Substitutions in a minibinder against an ArnR1-like winged helix-turn-helix protein

A phenylalanine on a helix near the target's C-terminus offers a broad aromatic surface at one end of an elongated binding site. The target is an ArnR1-like winged helix-turn-helix domain-containing protein from Stygiolobus, possibly a single domain of it, and the binder is a 69-residue, two-helix miniprotein. All structures and binding outcomes here come from computation, not experiment.

Target sequence: MLEFNKRKRDKYDIIADILSACKEDGINKTRLMYSAGITYEVAKKYLPELETKGYIARKDNVYYLTQKGKEALEVLQQIKAKKNELKNLVDKFKKIEVKSKQ

Starting binder sequence: NSIKKRRKILRKMAKALIKKAYKIQDDLIKDIENSGGKSPETTEDLKELVRDAFEDEFKELKEKLKRLN

Predicted complex (target, then binder):
């Protein structure tokens, strides 16, 4: 459950949440969807791609995070942190840009 | 005058943002290259992940600079 609808997750935020859901233990699809905050349609779109890329593995309807997936999750977490830093500078730029139009 | 001065400030900020975004991407790619214990295939896949993840940010920043010309 979201406390706020402040912003839409991008694709890479969604992938990170899926990989995080598989981090501790194997997880079935239904529990994965609740943990990552994704719909069936989103899961249907992303899970096969992540499995093909080798980030997750599936056995008996249980999803597991692979070693490659652990490394991808670390990279995605760094990407998110750096995007947030960049966003702060972009927001400052937008403030000045809006001011110049008024 | 003040319109030209403000436009100059915005151009400098846009250029700095683009430079910082490229530096961030480059640093992440270098960190992946320098970390050990990965196959060459995994290393290339992770580097592509970084490049793809910043694609929209680069496009947006470059468009802003173009409009300030």
């Amino acid at each position: 459950m979201l406390e706020f609808n402040k912003r839409k997750r991008d694709k890479y935020d969604i992938i990170a949440d899926i990989l995080s859901a598989c981090k501790e233990d194997g997880i079935n699809k239904t529990r994965l969807m609740y943990s990552a905050g994704i719909t069936y349609e989103v899961a249907k779109k992303y899970l096969p791609e992540l499995e093909t890329k080798g980030y997750i593995a599936r056995k008996d309807n249980v999803y597991y995070l692979t070693q490659k997936g652990k490394e991808a999750l670390e990279v995605l977490q760094q990407i998110k942190a750096k995007k947030n830093e960049l966003k702060n500078l972009v927001d400052k730029f937008k403030k000045i840009e809006v001011k110049s139009k008024q | 005058n003040s319109i030209k001065k403000r436009r100059k400030i915005l151009r400098k900020m846009a250029k700095a943002l683009i430079k910082k975004a490229y530096k961030i991407q480059d640093d992440l790619i270098k960190d992946i290259e320098n970390s050990g214990g990965k196959s060459p295939e995994t290393t290339e896949d992770l580097k592509e992940l970084v490049r793809d993840a910043f694609e929209d940010e680069f496009k947006e920043l470059k468009e802003k600079l173009k409009r300030l010309n």

Each step modifies the best design so far and is compared with it. Substitutions are always in the binder.

Step 1. Ile32 to Leu alters a first-helix residue that rests on target Val75. The calculation has no clear preference, and the starting design stays. Leucine only grazes Val75, suggesting that a snug fit here is not essential.

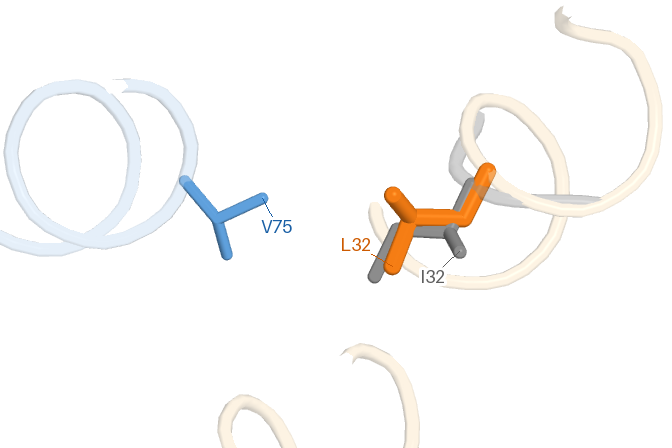
Ile32 to Leu beside target Val75, with the old side chain gray, the new one orange and target residues blue. Only one of the repeated predictions is pictured each time, with dashes for its possible hydrogen bonds; only those that persist from model to model count as bonds in the text.

Step 2. Gln25, in the first helix and without a stable target contact, changes to Arg. The result is level, so the substitution is dropped. Arginine finds no partner either, while binder Leu17 and Ala21 lose contact with target Phe93 and Leu86, respectively, at no evident cost.

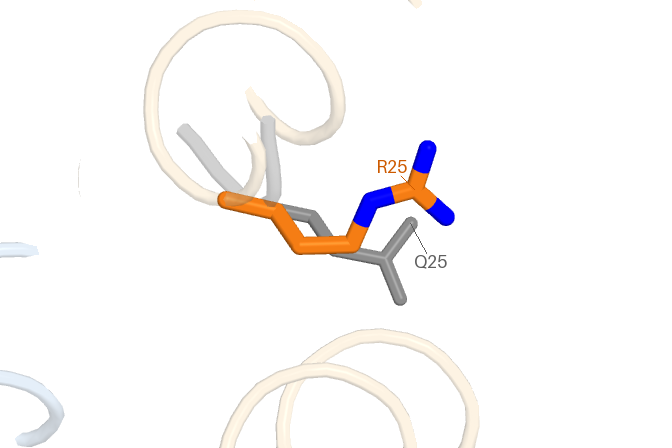
Gln25 to Arg, with no target residue near enough to draw.

Step 3. Leu46 to Pro replaces a second-helix side chain lying against target Glu71 and Ala72. The calculation strongly disfavors it, and it is discarded. Proline merely brushes target Val75, binder Lys38 leaves target Glu71, and the salt bridge from binder Asp45 to target Lys68 breaks. Lost packing and a distorted helix could both contribute.

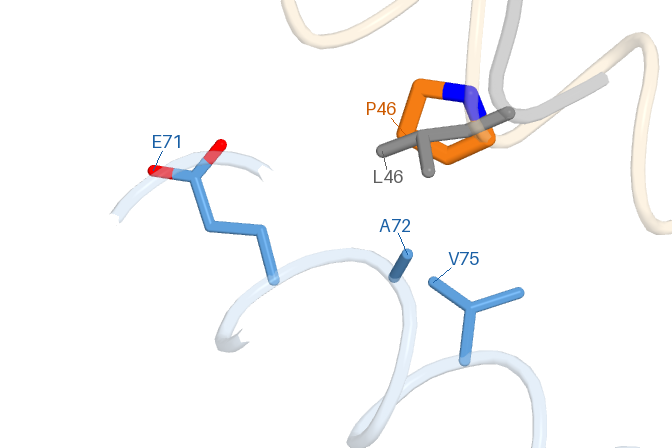
Leu46 to Pro with target Glu71, Ala72 and Val75.

Step 4. Asp45 to Glu lengthens the second-helix acid that packs and forms a salt bridge with target Lys68. The variant is neither favored nor disfavored and is not kept. Glutamate preserves the bridge, probably because the flexible lysine can accommodate either length.

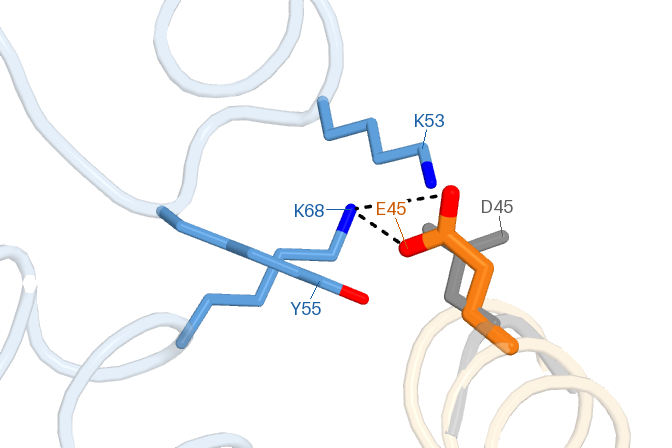
Asp45 to Glu with target Lys53, Tyr55 and Lys68.

Step 5. Met13 to Ile and Ile24 to Val come together in the first helix, where Met13 touches target Phe93 and Ile96, and Ile24 touches target Lys82. The calculation is indifferent, so neither is retained. Ile13 reaches only Phe93, and Val24 still meets Lys82. These shorter nonpolar groups apparently preserve enough packing.

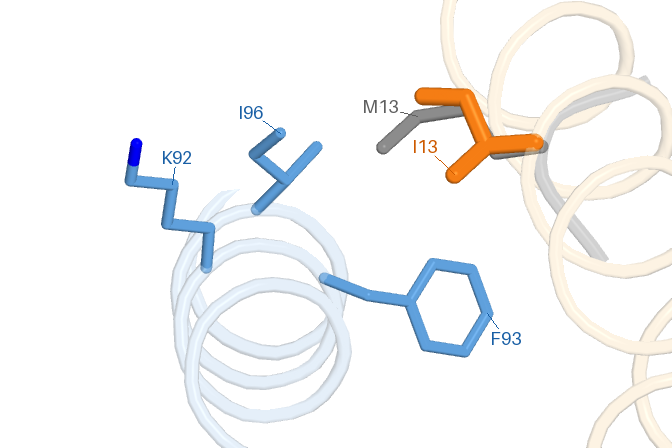
Met13 to Ile with target Lys92, Phe93 and Ile96.

Step 6. Leu10 to Asp puts a charge on the first helix where leucine covers target Phe93, Ile96 and Glu97. The outcome is essentially unchanged, and leucine stays. Aspartate keeps only the Phe93 contact. This end of the interface may be exposed enough for water to solvate the charge.

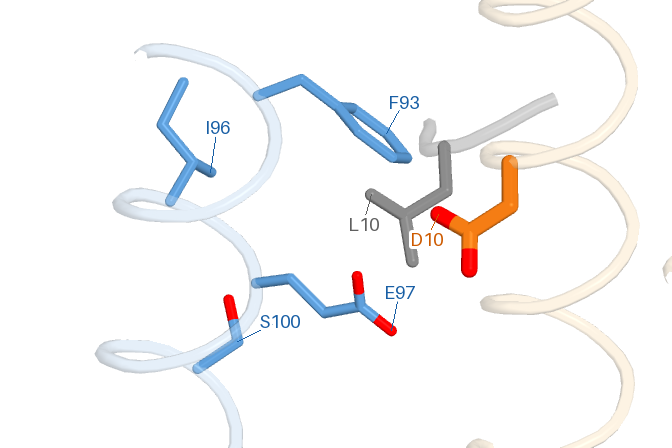
Leu10 to Asp with target Phe93, Ile96, Glu97 and Ser100.

Step 7. Leu10 to Phe is paired with Leu68 to Glu, at the end of the second helix. Both leucines touch target Phe93, and Leu10 also meets Ile96 and Glu97. The pair ties with the starting design and is set aside. Phe10 contacts only Glu97, and Glu68 has no lasting partner. Other binder residues around Phe93 may cover it sufficiently.

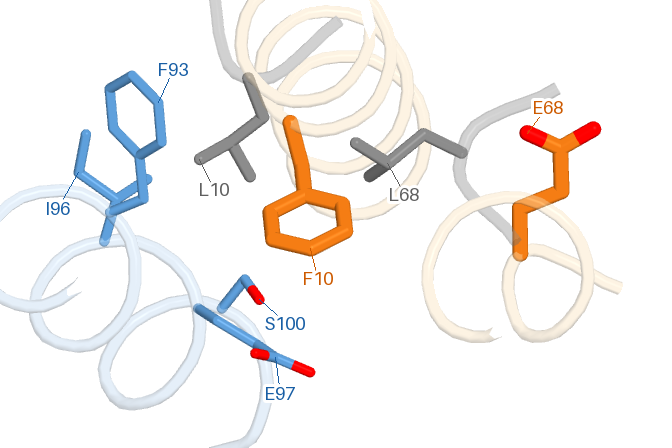
Leu10 to Phe and Leu68 to Glu with target Phe93, Ile96, Glu97 and Ser100.

Step 8. Leu61 to Pro affects a second-helix residue that just reaches target Val90. No preference emerges, and leucine remains. Proline makes no stable contact, while binder Asp56 gains a hydrogen bond to target Tyr12 and binder Phe54 loses target Lys83. Compared with position 46, there may simply be little interface to disturb here.

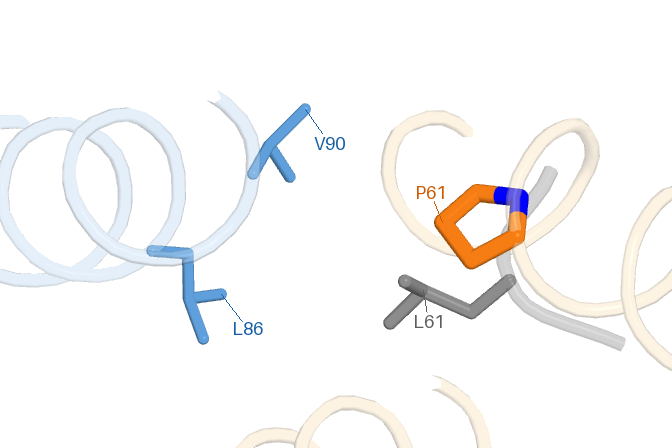
Leu61 to Pro with target Leu86 and Val90.

Step 9. Ile32 to Val trims the side chain resting on target Val75. The calculation rates the two alike, and isoleucine is kept. Valine makes only a glancing contact with Val75, again pointing to a forgiving position.

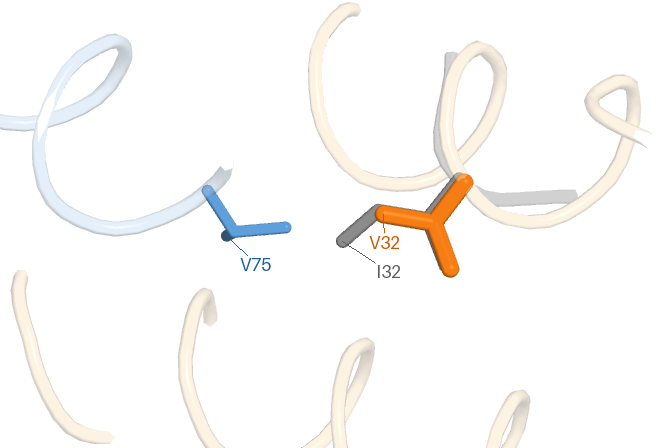
Ile32 to Val beside target Val75.

Step 10. Asp31 to His changes a first-helix residue with no regular target partner. The effect is negligible, and the substitution is not adopted. Histidine skims target Gln78 and binder Glu57 picks up target Phe4, additions that seem too small to matter.

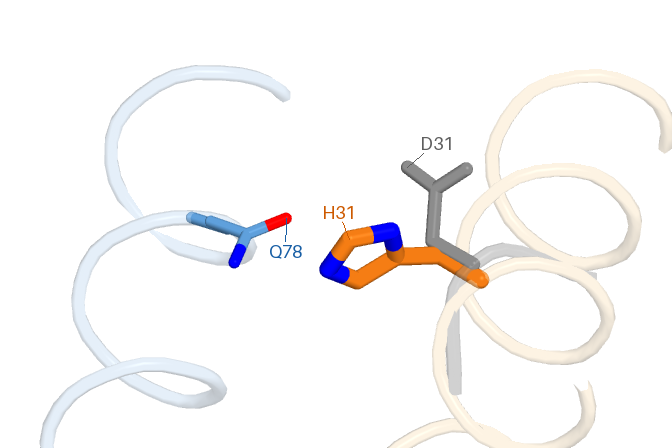
Asp31 to His near target Gln78.

Step 11. Asp45 to Trp exchanges the salt-bridge partner of target Lys68 for a large aromatic ring. This variant is heavily disfavored by the calculation and is abandoned. Tryptophan lies against target Tyr55 and Ala72, but the bridge is gone, and binder Leu46 and Glu57 lose their packing on target Glu71 and Lys83, respectively. Since glutamate is tolerated, the likely cause is lost charge, excess bulk or both.

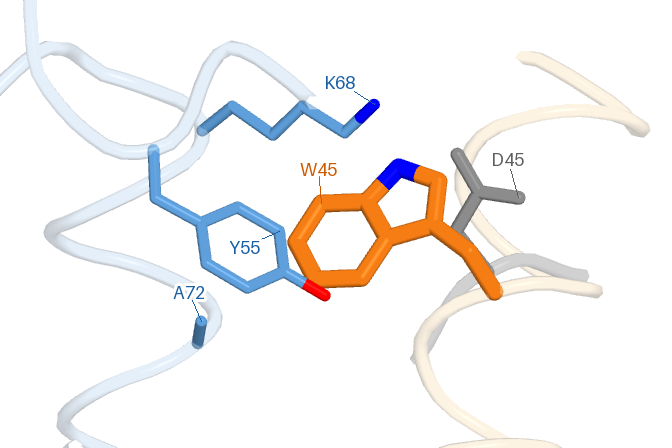
Asp45 to Trp with target Tyr55, Lys68 and Ala72.

Step 12. Val50 to Lys alters a second-helix residue in light contact with target Val75 and Ile79. The calculation disfavors it by a wide margin, so valine stays. No reliable bound arrangement is predicted, leaving the new contacts unknown. A long, charged side chain plausibly cannot fit between the binder and this nonpolar patch.

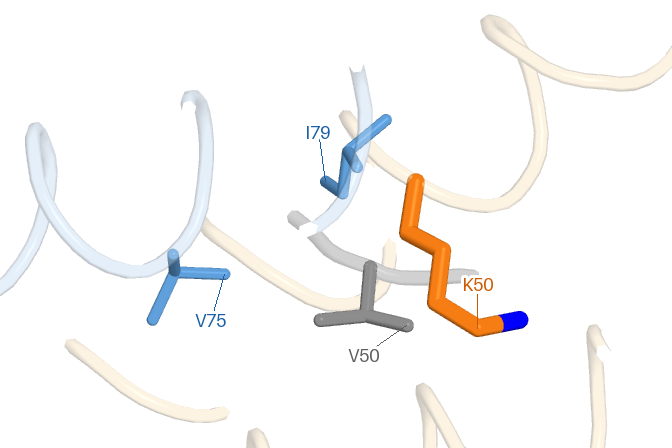
Val50 to Lys with target Val75 and Ile79.

Step 13. Ala53 to Glu accompanies Glu60 to Gly in the second helix. Ala53 packs against target Tyr12 and Ile79 and has a backbone hydrogen bond to target Lys83, while Glu60 grazes target Lys94. The result is a draw, and neither is carried forward. Glu53 keeps the packing and forms a salt bridge with Lys83 but approaches target Asp10, so attraction and repulsion may cancel. Gly60 brushes target Met1.

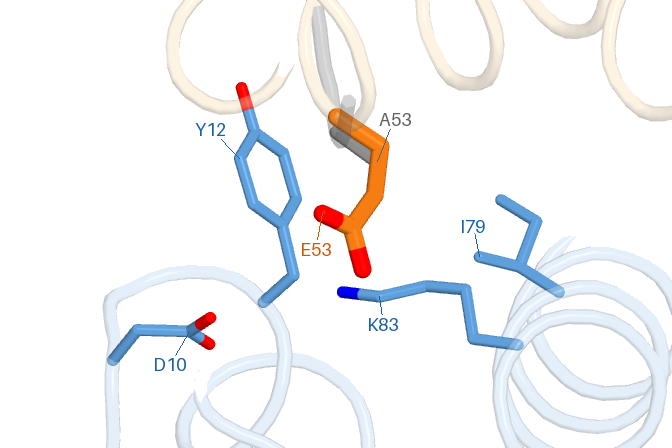
Ala53 to Glu with target Asp10, Tyr12, Ile79 and Lys83.

Step 14. Ile32 to Phe and Lys64 to Arg replace residues touching target Val75 and Phe93, respectively. The calculation favors neither version, and the starting design stands. Both contacts survive. Arg64 adds a salt bridge to target Glu97 but also presses against positively charged target Lys94, which may offset it.

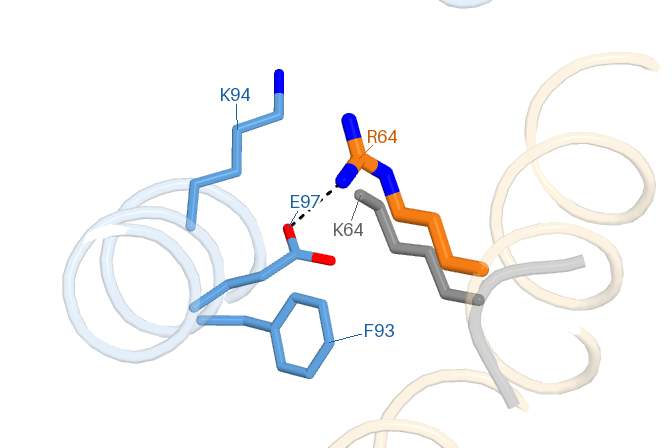
Lys64 to Arg with target Phe93, Lys94 and Glu97.

Step 15. Lys64 to Tyr changes only the residue late in the second helix that leans on target Phe93. The calculation favors it, making this the best design so far. Tyrosine packs against target Met1, Leu2, Phe93 and Glu97 and forms a hydrogen bond with Glu97, while binder Glu57 and Leu61 gain target Phe4. The ring appears to link the target's N-terminal segment to its helix, reaching Glu97 without arginine's repulsion from Lys94.

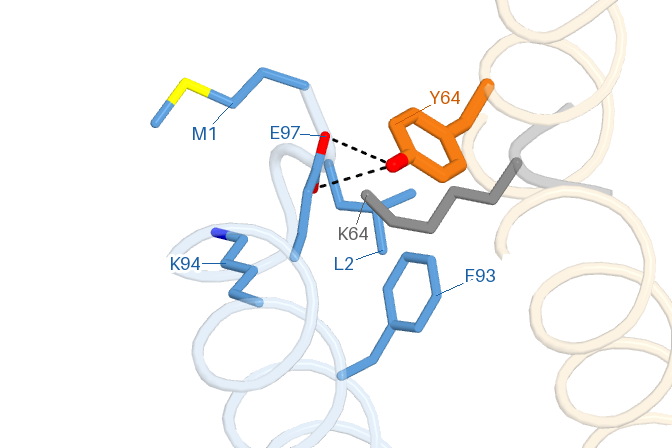
Lys64 to Tyr with target Met1, Leu2, Phe93, Lys94 and Glu97.

Step 16. Lys38 to Tyr, in the loop between the binder's helices, replaces a residue lying against target Glu71. It comes out even with the Tyr64 design and is not kept. Tyrosine makes the same contact, suggesting that a positive charge is unnecessary here.

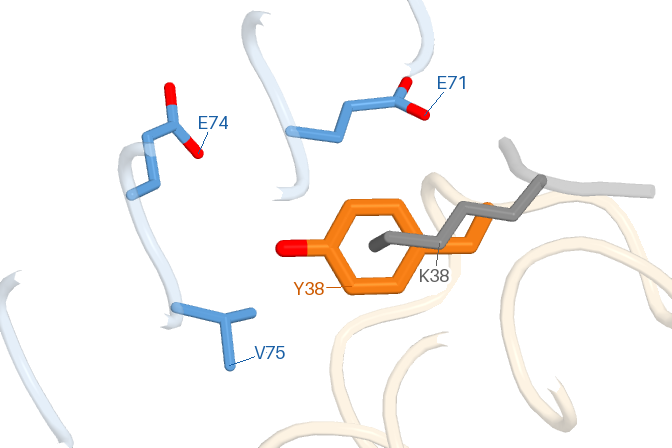
Lys38 to Tyr with target Glu71, Glu74 and Val75.

Step 17. Asn1 to Met alters the binder's N-terminus, which has no persistent contact with the target. The calculation registers no real difference, so asparagine remains. Methionine also lacks a partner, which probably explains the result.

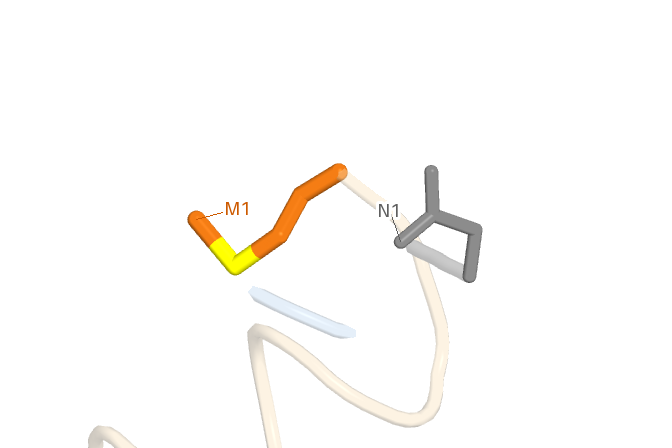
Asn1 to Met, with the old binder overlaid on the new pose and no target residue near enough to draw.

Step 18. Met13 to Pro is combined with Glu57 to Asp. Met13 contacts target Phe93 and Ile96. Glu57, in the second helix, packs against target Phe4, Lys83 and Leu86, forms a salt bridge with Lys83 and sits near the like charge of target Asp10. The pair is favored by the calculation, and both are kept. Pro13 retains methionine's partners, and binder Leu10 and Ala14 gain contacts around them. Asp57 bridges to both target Lys6 and Lys83 and is no longer close to Asp10. Closer packing or better charge pairing could be responsible, since neither substitution is tested alone.

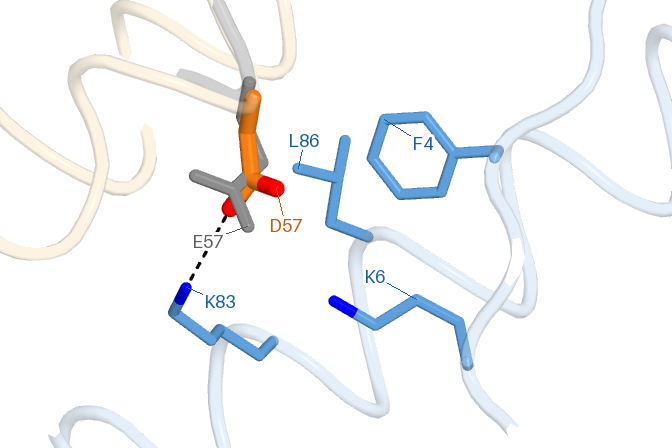
Glu57 to Asp with target Phe4, Lys6, Lys83 and Leu86.

The best design overall carries Met13 to Pro, Glu57 to Asp and Lys64 to Tyr. The calculation favors it over the starting design and predicts its interface with confidence.

Final binder sequence: NSIKKRRKILRKPAKALIKKAYKIQDDLIKDIENSGGKSPETTEDLKELVRDAFEDDFKELKEYLKRLN

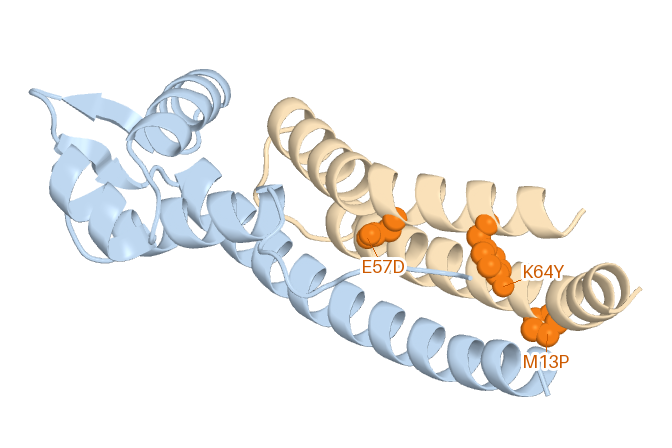
The final complex, with the target pale blue, the binder pale orange and side chains that differ from the start as orange spheres.

For this target, the predictions favor nonpolar side chains along the surface running from its Ala72 through Val75, Ile79, Leu86 and Leu89 to Phe93. Binder Leu46, Leu49, Val50, Ala53 and Phe54 cover one end, with Leu49 and Ala53 also meeting target Tyr12. Binder Leu17, Ala21, Ile24 and Leu28 continue the packing, although most of these residues are not individually tested. The clearest single gain is tyrosine at binder position 64, whose ring and hydroxyl suit target Phe93, Glu97 and the nearby N-terminal segment.

The predictions also favor an acid at binder position 45, either Asp or Glu, facing target Lys68. Aspartate at binder position 57, between target Lys6 and Lys83, is supported only in combination with Pro13. Binder positions 1, 10, 25, 31, 32 and 38 tolerate the replacements tried. The substitutions to avoid cluster in the early part of the binder's second helix: tryptophan in place of the acid at 45, proline at 46 and lysine at 50.